A phenylalanine on one of the target's helices lies at the heart of this binding site, with glutamates along the same helix and a short strand nearby. The target is a large polyvalent protein associated domain-containing protein from Bacillota, possibly a single domain of it, and the binder is a 63-residue minibinder.

Target sequence: MTSIYYQANRSYPLTQSEQEQVAQILKECEKSYPFPERGEALRQYSYDPADPACIFSGSAKLPYPYDDDDETMEMQTEALFFLIEWLTSVRRVIPDAQWDASLEDVELIWDEENGYRLMTNEEYEDYY

Starting binder: PSVAENYYKARDYFRNVQFDEEDKREFLRIAQGLSFNPRLTEEEAQAIMAELEKIVARARAKQ

This is the structural model for those sequences.
């Protein structure tokens, strides 16, 4: 099972404007998600008042493989492009937060101009 | 172009090009090498991009 995980930390809560924009992005992401039967769009975990610095967190599941066939890999690739683009949109609403995002245990890379992407092979070898 | 540049270019093609279903599936099958292959070299990424660009050219010719 392959998932994207994300968390934003900041010393003060989401403003009303940020809450509304994030909620709108998550709603549209869910409506547009191409594989709702086999995976999950960006989800937001419930706010935990015991960890008030975590102002946004969640996960999204890439489509489940029933078999290791080409169709499953194609769906996962499409979902990855989709989910990473939408996560980029959420981060741009809260750009001053400290973000952590990963595909499983592997950190996603943030580029201010282009948004999130996977690590290159060279980056992975340098980091891990 | 770097591996990262090729990744973003593939993403931009997928976002912006209108594919029929056959071309879309072929594009995604080939593009998975940019997304899920942590061993990818720059030469391999350029080879994948060349194949993706053939599919993009074919899709645009159908428009």
């Amino acid at each position: 099972m392959t998932s994207i995980y994300y968390q934003a930390n900041r010393s003060y809560p989401l403003t009303q404007s940020e809450q509304e924009q994030v909620a709108q992005i998550l709603k549209e992401c869910e409506k547009s998600y191409p594989f709702p039967e086999r995976g999950e769009a960006l989800r937001q975990y419930s706010y935990d008042p015991a960890d008030p610095a975590c102002i946004f967190s969640g996960s999204a599941k890439l489509p489940y493989p029933y078999d290791d066939d080409d169709e499953t890999m194609e769906m996962q690739t499409e979902a990855l492009f989709f989910l990473i683009e939408w996560l980029t949109s959420v981060r741009r609403v809260i750009p001053d937060a400290q973000w952590d995002a990963s595909l499983e245990d592997v950190e996603l890379i943030w580029d201010e101009e282009n948004g999130y992407r996977l690590m290159t092979n060279e980056e992975y070898e340098d980091y891990y | 172009p770097s591996v990262a540049e090729n990744y973003y270019k593939a993403r931009d093609y997928f976002r912006n090009v209108q594919f029929d279903e056959e071309d879309k599936r072929e594009f995604l099958r080939i593009a998975q090498g940019l997304s899920f292959n942590p061993r990818l070299t720059e030469e391999e990424a350029q080879a994948i991009m060349a194949e993706l660009e053939k599919i993009v050219a074919r899709a645009r010719a159908k428009q």

That phenylalanine, Phe81, meets both the first and second helices of the binder. All structures and effects described here come from computational predictions of the interface, not from measurements.

What does Arg11→Met do in the binder's first helix? The mutant is predicted to bind more weakly and is set aside. Arg11 rests against target Phe81 and hydrogen-bonds to the backbone of Asn114. A methionine side chain cannot donate that bond, which may explain the loss, though the mutant cannot be placed reliably on the target.

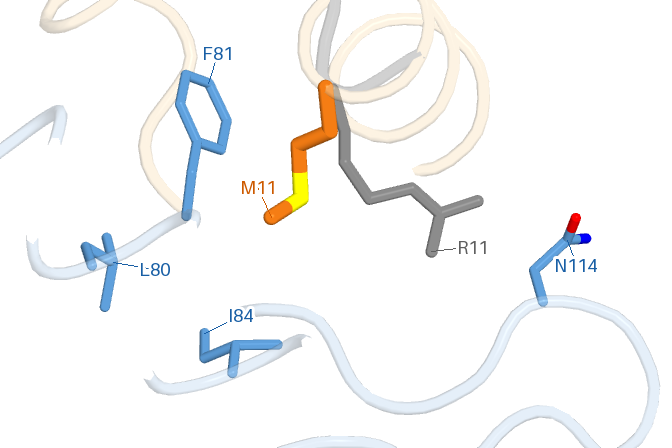
Arg11→Met overlaid on the earlier pose, with the old side chain gray, the new one orange, and target Leu80, Phe81, Ile84 and Asn114 blue. Throughout, dashed lines are the polar contacts of just the one model drawn; only those that persist from model to model count as bonds in the text.

How does the binder respond to Leu28→Thr/Arg39→Asn? The pair is predicted to destabilize the complex. Leu28, in the second helix, lies against target Glu74, Thr77, Glu78 and Phe81, while loop residue Arg39 only grazes target Asn121. The smaller, more polar threonine may fill leucine's space poorly, but the new pose is uncertain and neither substitution is tested alone.

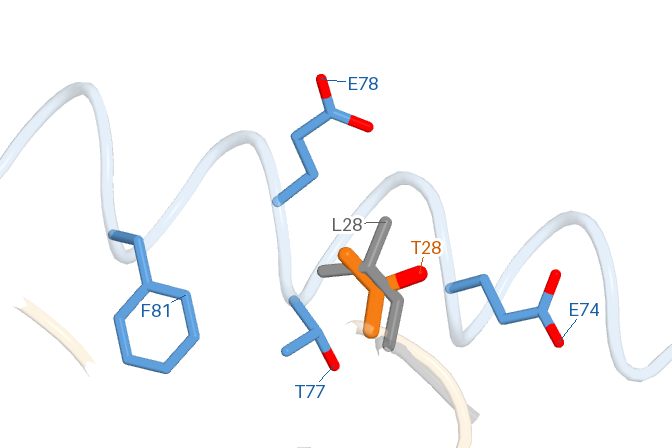
Leu28→Thr beside target Glu74, Thr77, Glu78 and Phe81.

What follows from Ala31→Met/Gln32→Trp in the second helix? Predicted binding is weaker, so the starting design stays. Ala31 touches target Phe81, and Gln32 touches target Met73. Both side chains grow, which makes crowding plausible, although there is no trustworthy pose to show it.

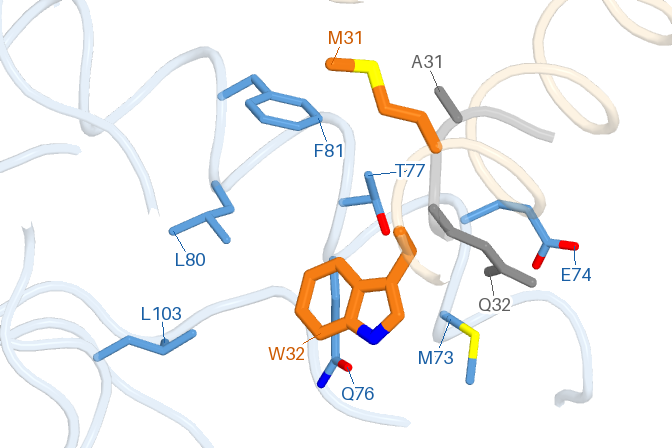
Ala31→Met/Gln32→Trp near target Met73, Gln76, Thr77 and Phe81.

How does Tyr7→Asp/Leu40→His fare? This mutant is predicted to bind far more weakly, and its placement is unresolved. Tyr7, in the first helix, sits against target Phe81 and Arg117, whereas loop residue Leu40 hardly reaches target Asn121. Trading an aromatic ring for a negative charge near an acidic helix seems the likelier cause.

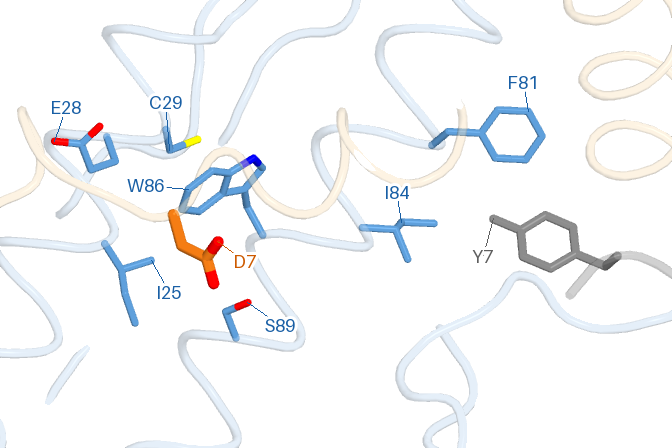
Tyr7→Asp overlaid on the earlier pose, with target residues including Phe81 and Ile84.

What happens with Phe36→Met in the second helix? It is predicted to stabilize the complex and is carried forward. Phe36 contacts target Leu62, Gln76, Thr77 and Leu80. Methionine keeps Gln76 and Leu80, and elsewhere binder Arg11 comes to rest against target Glu85. A flexible hydrophobic chain may let the binder settle differently, but the local contacts alone do not explain the gain.

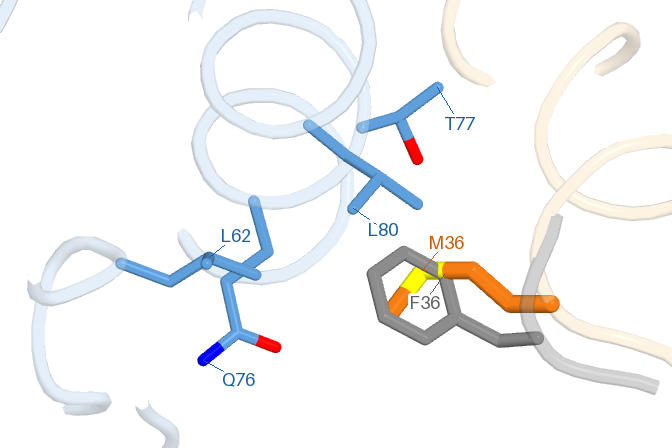
Phe36→Met among target Leu62, Gln76, Thr77 and Leu80.

What is the effect of Tyr8→Phe/Arg25→Lys, one in each contacting helix? The mutant is predicted to bind much more weakly than the best design so far. Tyr8 lies against target Asn114 and Arg117 and hydrogen-bonds to the Gly115 backbone, while Arg25 here forms a salt bridge with target Glu71. Phenylalanine lacks the hydroxyl, and lysine keeps the charge with less reach. Either could matter, and no dependable pose separates them.

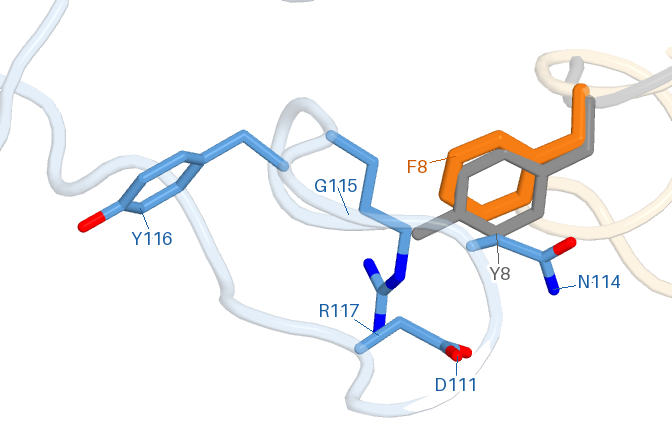
Tyr8→Phe beside target Asn114, Gly115, Tyr116 and Arg117.

Where does Arg11→His/Arg29→His lead? It is predicted to destabilize the complex greatly. Arg11 now makes a salt bridge with target Glu85 alongside its Phe81 and Asn114 contacts, and second-helix Arg29 leans on target Glu74. Histidine is shorter and mostly neutral, so it probably suits this acidic surface less well, though the new contacts cannot be assigned.

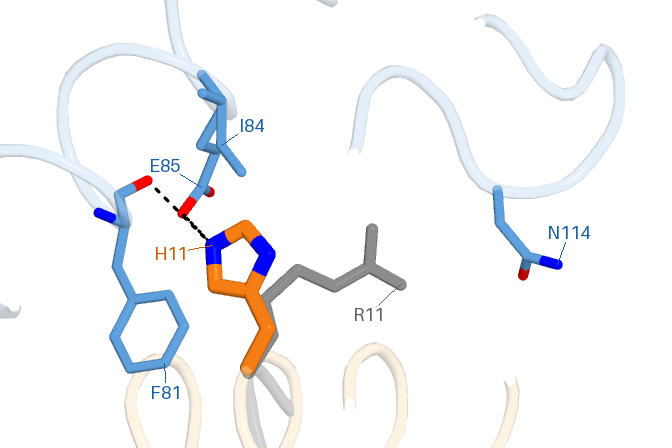
Arg11→His with target Phe81, Ile84, Glu85 and Asn114.

What about Lys24→Ile/Ala31→Leu in the second helix? Much weaker binding is predicted, with no clear arrangement of the complex. Isoleucine cannot keep the salt bridge from Lys24 to target Glu78, and leucine adds bulk where Ala31 meets target Phe81. Both mutants that enlarge position 31 lose ground, suggesting limited room, but each carries another substitution.

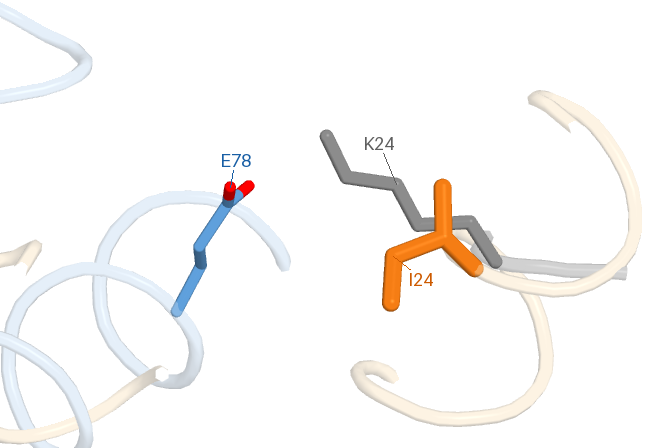
Lys24→Ile overlaid on the earlier pose beside target Glu78.

How does the first helix take Tyr7→Arg/Tyr8→Gln? The mutant is predicted to bind far more weakly. Together the tyrosines cover the target from Phe81 to the strand bearing Asn114, Gly115 and Arg117. Flexible polar chains presumably replace those broad rings poorly, and the new arginine might repel Arg117, although its position is in doubt.

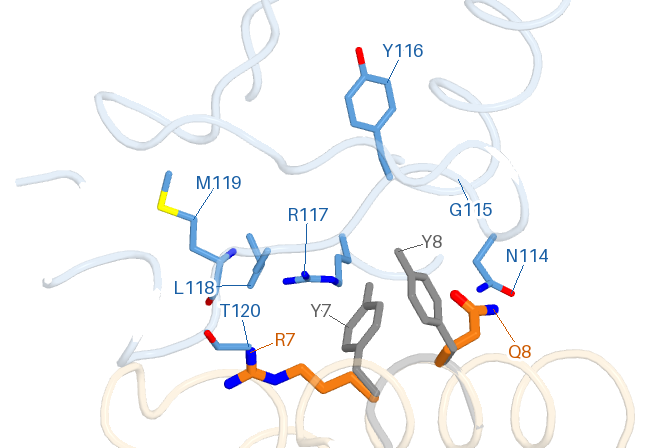
Tyr7→Arg/Tyr8→Gln overlaid on the earlier pose along target Asn114 to Thr120.

What does Arg11→Met do now that the binder carries Met36? Again it is predicted to bind more weakly, this time with an interpretable pose. Met11 nestles against target Phe81, Ile84 and Glu85, but the salt bridge to Glu85 and the hydrogen bond to Asn114 are gone. Hydrophobic contact apparently does not repay those polar losses.

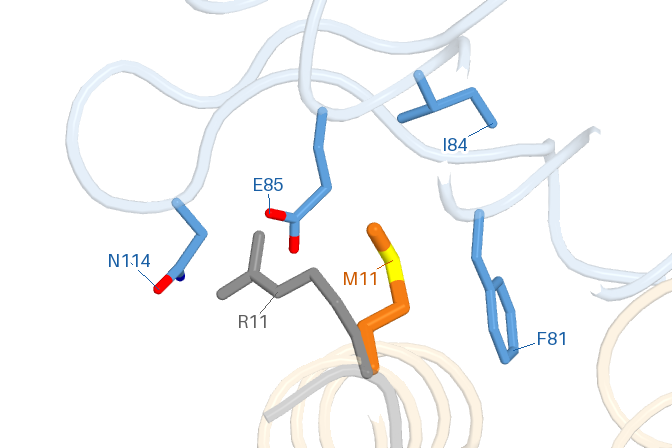
Arg11→Met among target Phe81, Ile84, Glu85 and Asn114.

What comes of Gln32→Trp/Arg39→Phe? The mutant is predicted to bind far more tightly and becomes the best design so far. Gln32 touches target Met73 and Thr77, whereas tryptophan keeps only Met73, and Phe39 merely brushes target Asn121, as arginine does. Elsewhere, binder Leu28 gains a backbone hydrogen bond to Thr77, and binder Ala31 leaves target Phe81. An indole ring suits a methionine neighbour, but these contacts do not readily explain so large a gain. Neither substitution earns the credit alone, especially as Trp32 also appears in the earlier, unfavorable pairing with Met31.

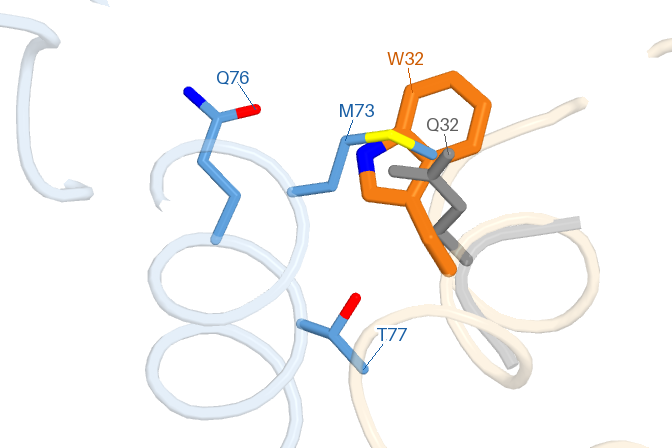
Gln32→Trp beside target Met73, Gln76 and Thr77.

What does Phe14→Ser change in the first helix? It is predicted to destabilize the complex severely. Phe14 covers target Glu78 and Phe81, while serine reaches only Phe81, and binder Leu28 also loses touch with that ring. Binder Arg29, Ser35 and Phe39 gain contacts with target Glu74, Phe81 and Tyr124, respectively, but these seem not to compensate for the thinner hydrophobic cluster.

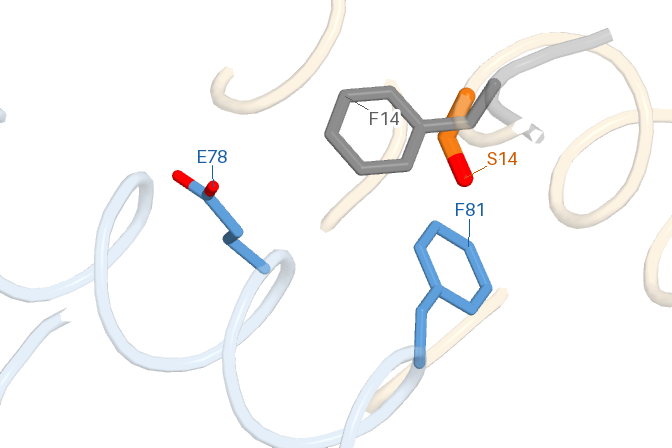
Phe14→Ser with target Glu78 and Phe81.

What if the binder's charge is reversed by Arg11→Glu? Far weaker binding is predicted, and the pose is indeterminate. Glutamate would put a negative charge near target Glu85, arginine's salt-bridge partner, and could not donate the hydrogen bond to Asn114. Repulsion probably compounds the losses seen with methionine.

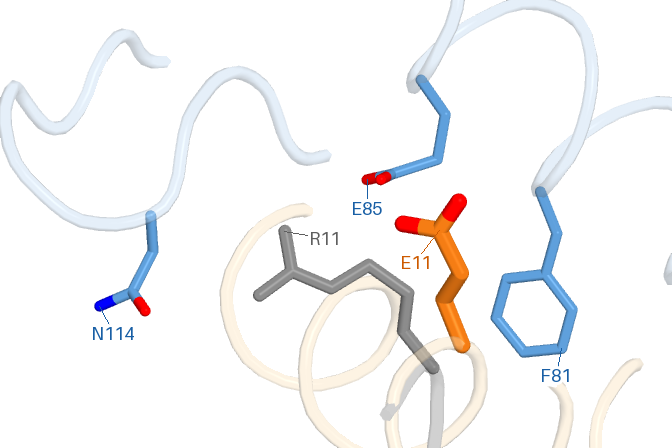
Arg11→Glu overlaid on the earlier pose near target Phe81, Glu85 and Asn114.

How does Pro38→Asn play out in the binder's loop? Predicted binding is essentially unchanged, and proline stays. Its backbone hydrogen bond to the backbone of target Asn121 gives way to a glancing contact, while binder Ala31 regains target Phe81. These shifts may offset each other or simply matter little.

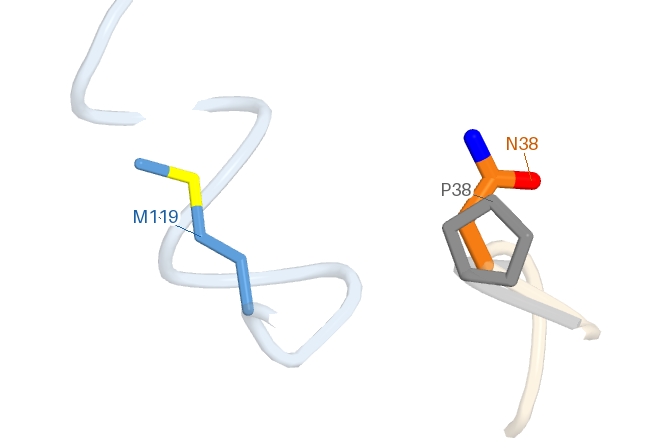
Pro38→Asn with target Met119.

What results from Lys24→Arg/Met36→Phe in the second helix? The pair is predicted to stabilize the complex, and both substitutions are kept. Arg24 preserves the salt bridge with target Glu78. Met36 by now contacts target Leu62 and Leu80, and phenylalanine adds Gln76, which also gains a hydrogen bond with binder Trp32. Since Phe36→Met is favorable in the starting design, the preference here may depend on neighbours such as Trp32, or Arg24 may supply the gain.

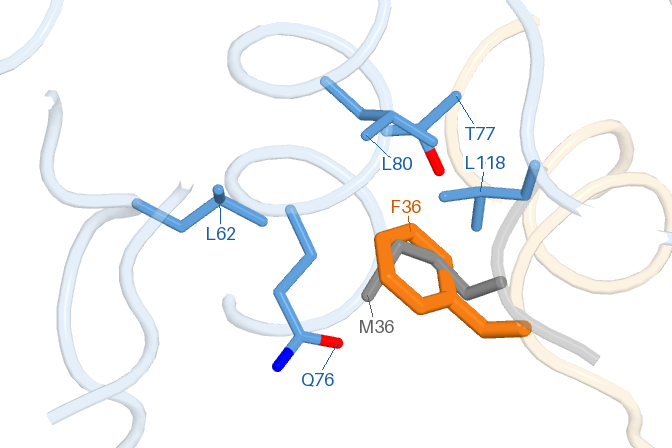
Met36→Phe among target Leu62, Gln76, Thr77, Leu80 and Leu118.

How does Arg11→His/Arg25→Lys compare? This mutant is predicted to bind much more weakly and is dropped. Arg11 links target Phe81, Glu85 and Asn114, and Arg25 now rests on target Glu74. No reliable pose emerges, and although the single substitutions at position 11 point toward the histidine, Lys25 may contribute too.

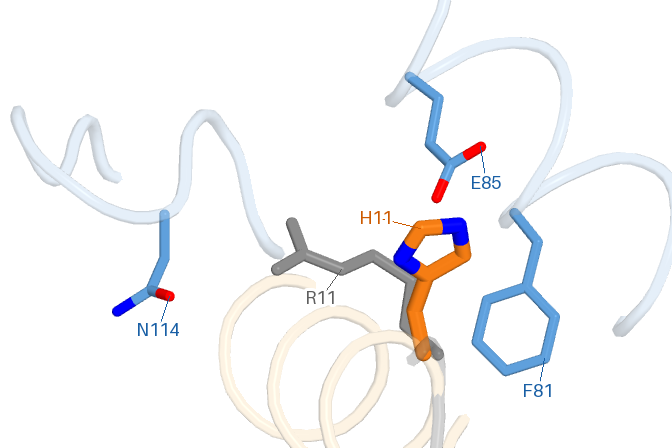
Arg11→His overlaid on the earlier pose beside target Phe81, Glu85 and Asn114.

The best design overall differs from the start by Lys24→Arg/Gln32→Trp/Arg39→Phe. It is predicted to bind far more tightly than the starting binder, with a confidently modelled interface.

Final binder: PSVAENYYKARDYFRNVQFDEEDRREFLRIAWGLSFNPFLTEEEAQAIMAELEKIVARARAKQ

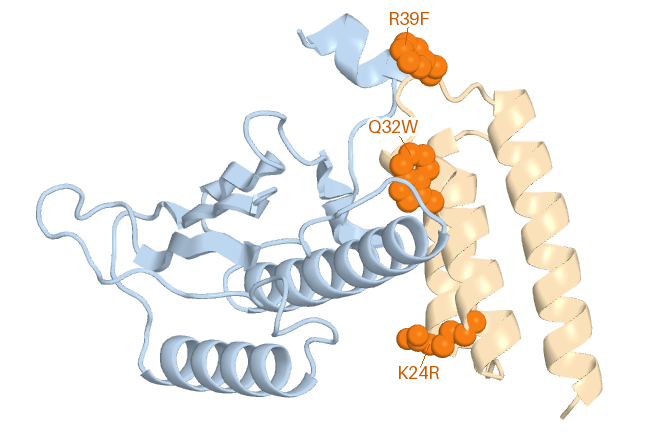
The whole final complex, with the target pale blue, the binder pale orange, and the side chains that differ from the start as orange spheres.

The predictions favor a binder that surrounds target Phe81 with aromatic and hydrophobic side chains, here Tyr7, Phe14 and Leu28, while binder Tyr8 hydrogen-bonds to the neighbouring target strand. They favor arginine at position 11, where it combines contact with Phe81, a salt bridge to Glu85 and a hydrogen bond to the Asn114 backbone. Positive side chains at binder positions 15 and 24 complement target Glu85 and Glu78.

Farther along the second helix, tryptophan at 32 meets target Met73 and Gln76 and is favored in company with Phe39. Position 36 takes a hydrophobic side chain against target Leu80, with methionine or phenylalanine each serving in a different setting. The predictions argue most directly against replacing Arg11 or shrinking Phe14 to serine. On the less certain evidence of paired substitutions, they also discourage removing the tyrosines, making position 28 polar, enlarging Ala31 or losing the charge at 24.